# Exploring a minibinder's interface with a protein E-like domain

The binder covers a surface of strands, loops and a stretch of helix on a surface-adhesin protein E-like domain-containing protein from Pseudomonadota. Aromatic and other nonpolar side chains lie across this site, alongside loops rich in polar and acidic residues.

Target sequence: MLTRKIINLLNLKMGLQMKKIIFITLIFFTINGLAVNWKKVAENETGNYYVDFDSIKKHEGLTYYSDLVDFIEPYDGNFSAVSKYKVDCKKENQTWLNFATYSQPMGKGDVIKESTPNEVIYPQNNTIYFFLIKNICNFRKR

Starting binder, 65 residues: MKEKIEELKEKFKKLQGEDLKEVRKEVKKYIKEWKGKDKEIVDALEELLTMVNIKPAGTLPIGSN

The binder has three helices and a C-terminal tail. From helix 3, M51 and I54 rest against target W96 and F99, while F12 of helix 1 also meets target W96. Target residues are labelled as such throughout, and all others belong to the binder.

Each round makes one mutation in the current lead, which is initially the starting design. All structures and outcomes are computed predictions, untested by experiment.

## Round 1: L49→W

Incorporating L49→W is predicted to reduce affinity. L49, in helix 3, lies against target Y75, whereas tryptophan only grazes that ring. T59 also loses contact with target N126. A larger side chain helps only if it can settle against its partner, and the rigid indole apparently cannot. Leucine stays.

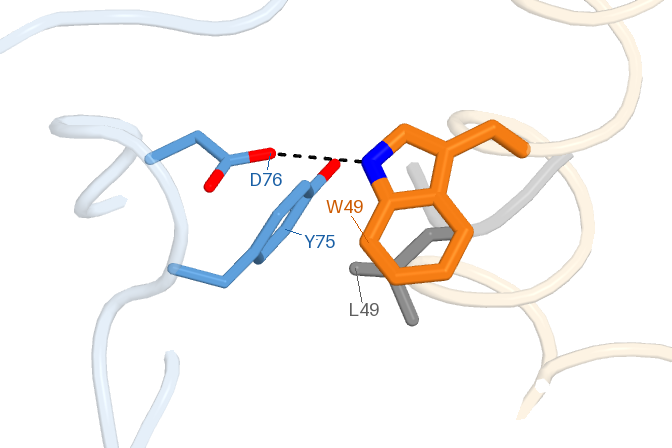
L49→W near target Y75 and D76, with the old side chain in gray, the new one in orange and target residues in blue. Dashes in these pictures mark polar contacts in a single prediction; some don't hold up in repeat predictions, and the text doesn't count them.

## Round 2: T59→D

Predicted affinity after T59→D stands far below that of the current lead. T59 sits at the end of helix 3, against target N126. The variant cannot be placed reliably on the target, so its contacts offer no explanation. Bringing a charged carboxylate into a partly covered position may be costly. Threonine is kept.

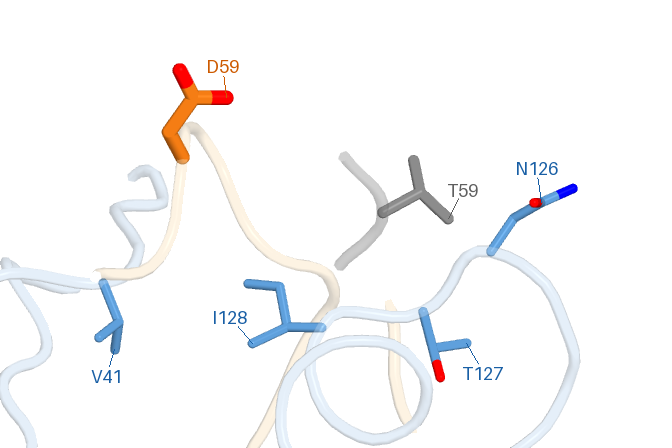
T59→D, with the variant laid onto the earlier pose, near target V41, N126, T127 and I128.

## Round 3: K9→Y

With K9→Y, modelled binding improves. K9, in helix 1, has no consistent partner on the target, but tyrosine forms a hydrogen bond to target E119. Its stiff ring may present a donor more steadily than flexible lysine does. Although T50 stops packing against target K113, this variant becomes the current lead and Y9 is carried forward.

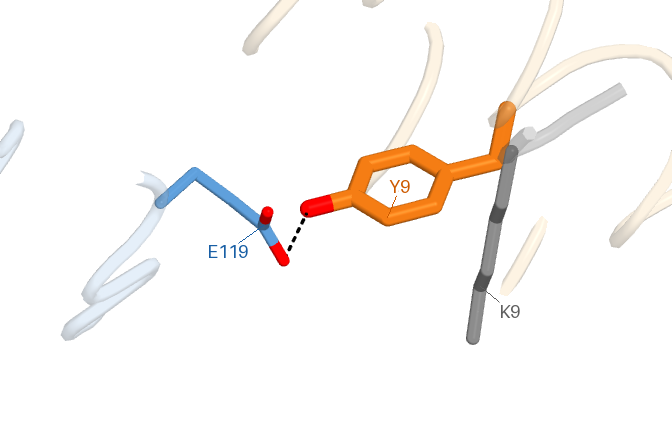
K9→Y beside target E119.

## Round 4: Q16→Y

The computed outcome of Q16→Y for engagement of the target is a loss. Q16, in the loop after helix 1, hydrogen-bonds to the backbone of target Y122 and Q124 and nestles among target P123, Q124, T127 and Y129. Tyrosine keeps only the contact with target T127, and the K55 backbone loses its bond to target Y49. The ring seems a poor substitute for a slender amide, so glutamine remains.

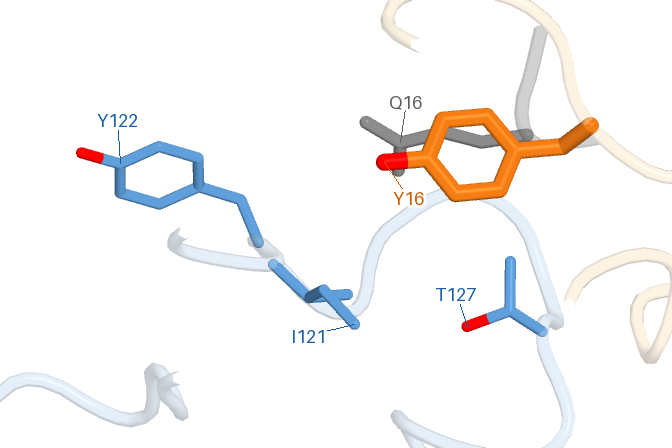
Q16→Y, with the old binder laid onto the new pose, near target I121, Y122 and T127.

## Round 5: G58→K

Incorporating G58→K is expected to reduce affinity. G58, late in helix 3, shares a backbone hydrogen bond with target I128. Lysine loses it and merely brushes target N44. Tail residues P61 and I62 gain contacts with target F131 and V41, respectively, but the K55 backbone releases target Y49. Adding a side chain probably hinders the close approach of the backbones, and the mutation is dropped.

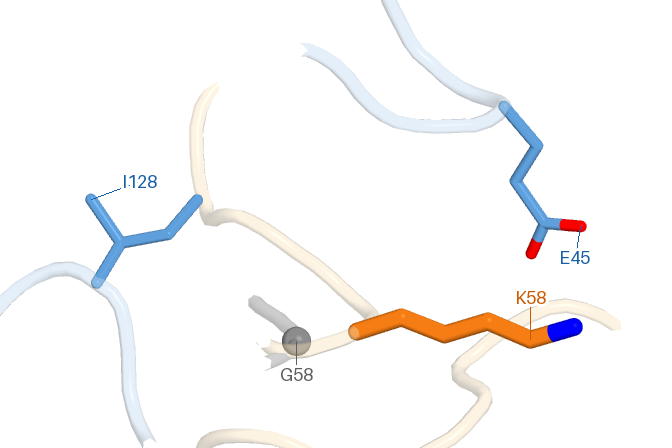
G58→K near target E45 and I128.

## Round 6: T50→I

Computed affinity after T50→I stands about level with that of the current lead. T50, in helix 3, touches target F99 and hydrogen-bonds to target K113. Isoleucine cannot make that bond but packs against both residues. New hydrogen bonds link E46 to target Y75 and the N53 backbone to target Y49. These exchanges appear to balance, and the current lead keeps threonine.

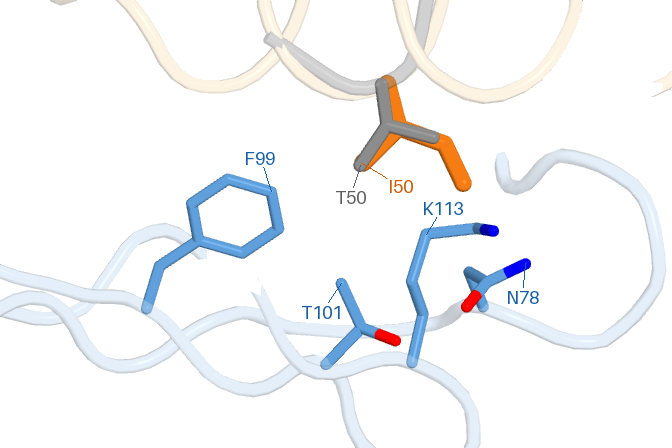
T50→I among target N78, F99, T101 and K113.

## Round 7: I54→L

With I54→L, predicted binding weakens sharply. I54, in helix 3, fits among target V69, F71, A81, W96 and F99, while its backbone bonds to target Y49. The leucine variant has no trustworthy bound arrangement to inspect. Because these side chains differ only in branching, the result suggests that this pocket selects for shape as well as hydrophobicity. Isoleucine stays.

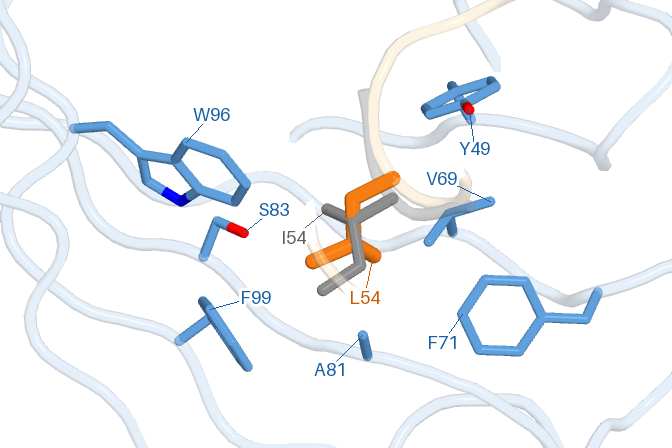
I54→L, with the variant laid onto the earlier pose, among target Y49, V69, F71, A81, W96 and F99.

## Round 8: G58→Y

For engagement of the target, the predicted outcome of G58→Y is a loss. Tyrosine finds a contact with target T46, but the binder shifts and the backbone bond to target I128 disappears. Lysine and tyrosine differ chemically yet both forfeit this bond, which supports the idea that glycine's small size matters here. G58 is retained.

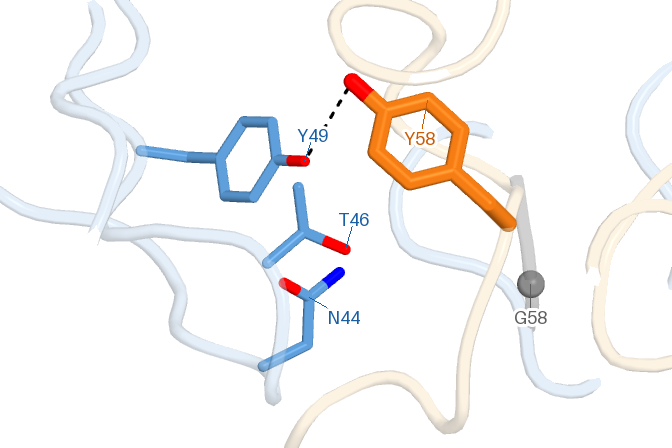
G58→Y, with the old binder laid onto the new pose, near target N44, T46 and Y49.

## Round 9: N53→S

Incorporating N53→S is predicted to lower affinity. Asparagine and serine both touch target F71 from helix 3, while elsewhere D19 moves away from target E45. The shorter serine may cover the aromatic surface less well, though the contacts do not clearly explain the loss. Asparagine remains.

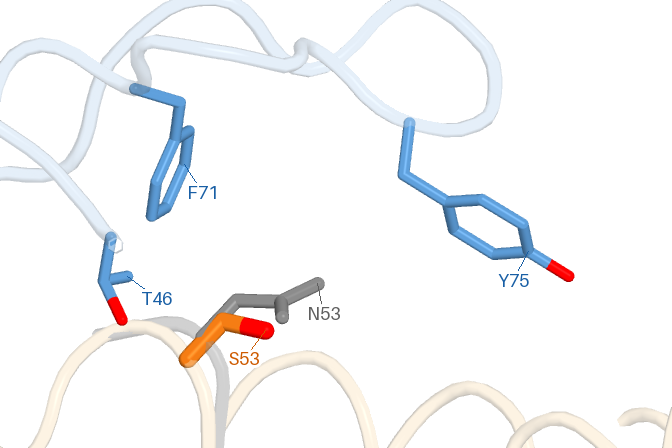
N53→S near target T46, F71 and Y75.

## Round 10: E46→Y

Modelled affinity after E46→Y falls far below that of the current lead. E46, in helix 3, sits near the similarly negative target D76. Tyrosine removes that pairing and leans on target Y75, which looks attractive on paper. Elsewhere, Q16 parts from target Y129 and D19 from target E45. These changes do not readily account for so large a loss. Glutamate is kept.

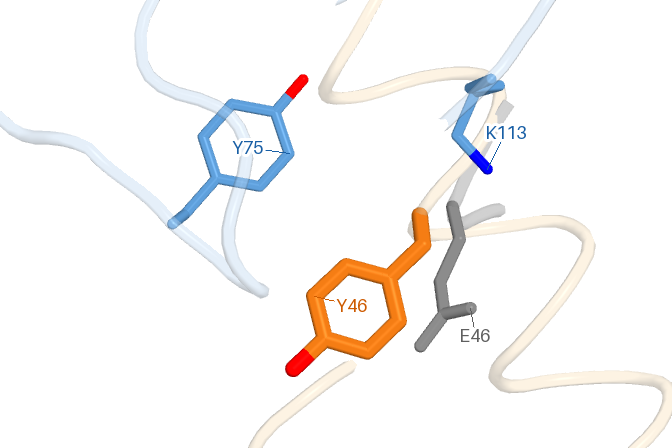
E46→Y near target Y75 and K113.

## Round 11: Q16→K

With Q16→K, computed binding weakens. Lysine still touches target Q124 but makes none of glutamine's bonds to the target backbone. R24 also loses its bond to target T46, although L15 now meets target I121 and K55 meets target W96. As with tyrosine, the likely cost is the missing amide and its fit against the target loop. Q16 stays.

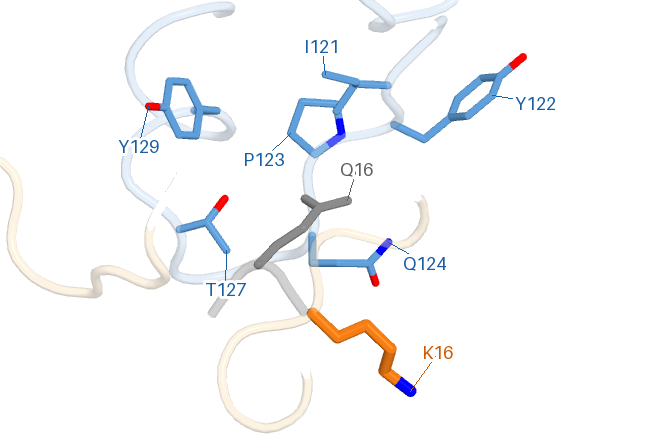
Q16→K beside target I121, Y122, P123, Q124, T127 and Y129.

## Round 12: A57→G

The expected outcome of A57→G is a loss of target engagement. The backbone of A57, in helix 3, hydrogen-bonds to target N44, whereas glycine only skims target N44 and I128. Removing the methyl group makes the backbone more flexible, which may loosen the geometry needed for that bond. Alanine is retained.

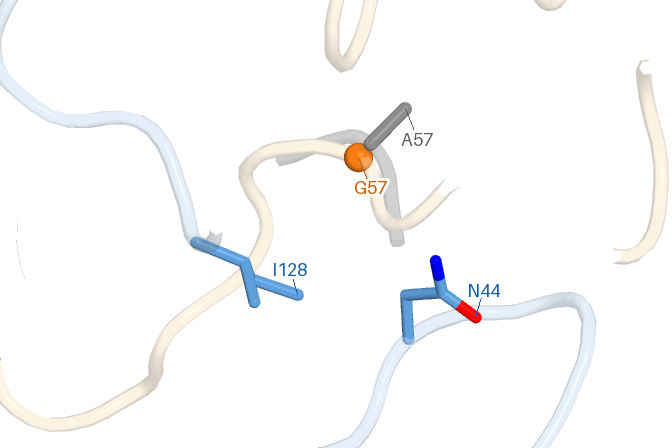
A57→G near target N44 and I128.

## Round 13: P56→R

Incorporating P56→R is predicted to boost affinity greatly. P56, in helix 3, rests on target Y49 and Y129, while arginine makes only glancing contact with target E45 and T46. The binder shifts: E46 gains a salt bridge to target K113 and E47 settles against target S115, while Q16 gives up packing with target P123 and Y129.

Arginine's own contacts hardly explain the gain. Its charge may suit the acidic target E45, and removing proline's backbone constraint may let the neighboring segment seat differently. This variant becomes the current lead, carrying both Y9 and R56.

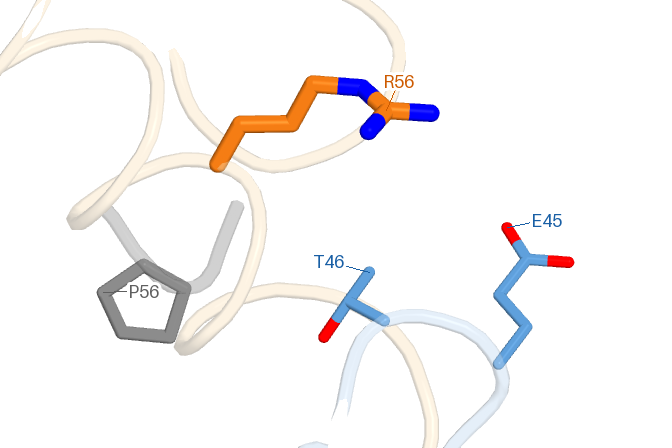
P56→R, with the old binder laid onto the new pose, near target E45 and T46.

## Round 14: G63→L

Predicted affinity after G63→L stands far below that of the current lead. G63, in the tail, pairs its backbone with that of target E43, but leucine finds no lasting contact. The binder shifts, E47 loses its packing against target S115, and E46 again lies near the negative target D76. Glycine may permit a tail conformation that leucine resists, and it stays.

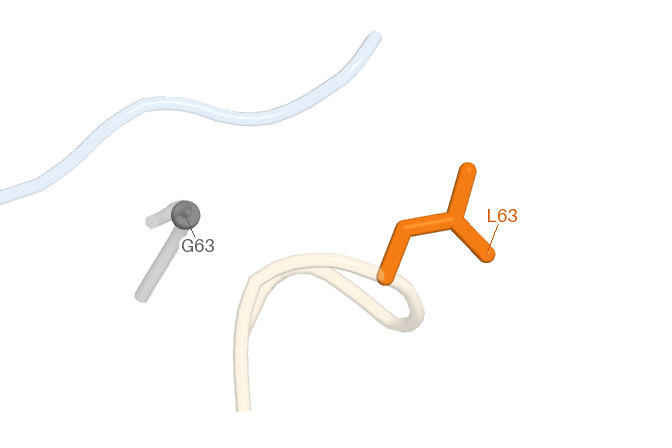
G63→L, with the old binder laid onto the new pose and no target residue close enough to draw.

## Round 15: L60→F

With L60→F, modelled binding weakens. This tail position keeps its backbone bond to target I128, and phenylalanine adds contacts with target E45 and T46. The contacts alone do not explain the decline, though covering polar groups with an aromatic ring could cost them favorable interactions with water. Leucine is kept.

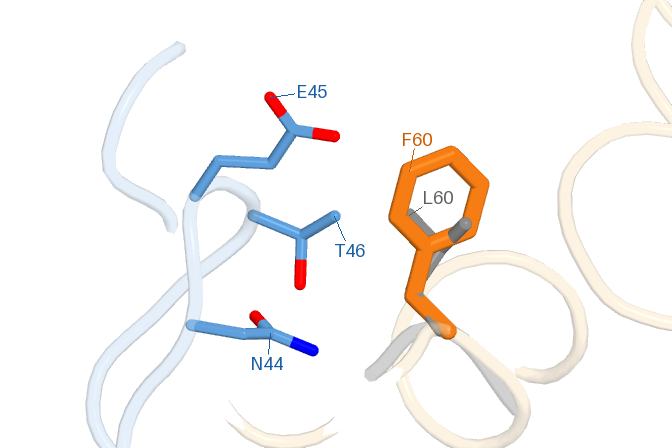
L60→F, with the old binder laid onto the new pose, near target N44, E45 and T46.

## Round 16: F12→W

The computed outcome of F12→W for target engagement is essentially no change. Both rings reach from helix 1 to target W96, and tryptophan also touches target E119. Phenylalanine seems to supply the useful aromatic packing already, and the current lead retains it.

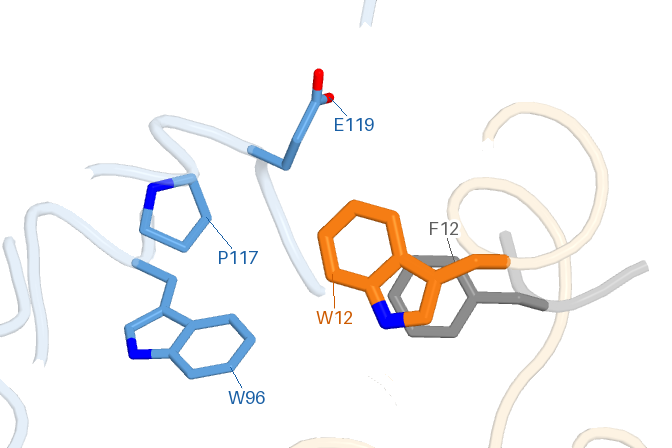
F12→W near target W96, P117 and E119.

## Round 17: N53→F

Incorporating N53→F is expected to leave affinity about the same. In the current lead, N53 lies against target Y75. Phenylalanine touches both target F71 and Y75, and T50 gains a hydrogen bond to target Y75. Together with the serine result, this suggests that sufficient reach matters more here than polarity. Asparagine stays.

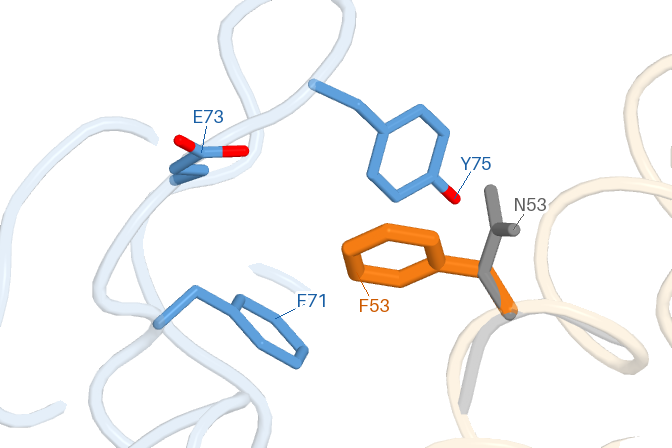
N53→F, with the old binder laid onto the new pose, near target F71, E73 and Y75.

## The final design

The best design overall comes from round 13. It combines K9→Y and P56→R and is predicted to bind far better than the starting design, with a confidently modelled interface.

Final sequence: MKEKIEELYEKFKKLQGEDLKEVRKEVKKYIKEWKGKDKEIVDALEELLTMVNIKRAGTLPIGSN

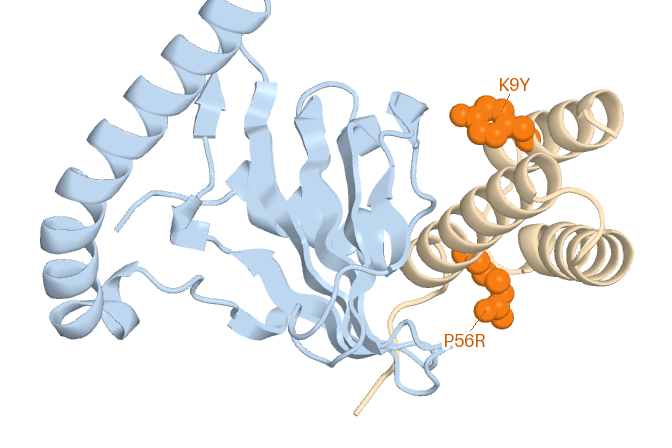
The final complex, with the target in pale blue, the binder in pale orange and the side chains from K9→Y and P56→R as orange spheres.

## What this target wants from a binder

The predictions favor a nonpolar core in which F12, M51 and I54 cover target W96, with the latter two also on target F99. Position 54 prefers isoleucine even over leucine. There is more freedom at position 12 (phenylalanine or tryptophan), position 50 (threonine or isoleucine) and position 53 (asparagine or phenylalanine, rather than serine).

Around that core, they favor polar partners: tyrosine at 9 for target E119, glutamine at 16 for the backbone of target Y122, and glutamate at 46, which pairs with target K113 in the final pose.

At the end of helix 3 and along the tail, the models favor arginine over proline at 56, followed by a segment whose backbone can hydrogen-bond to the target. That means keeping alanine at 57 and glycine at 58 and 63. They argue against aspartate at 59 and against trading the leucines at 49 and 60 for the larger aromatics tried there.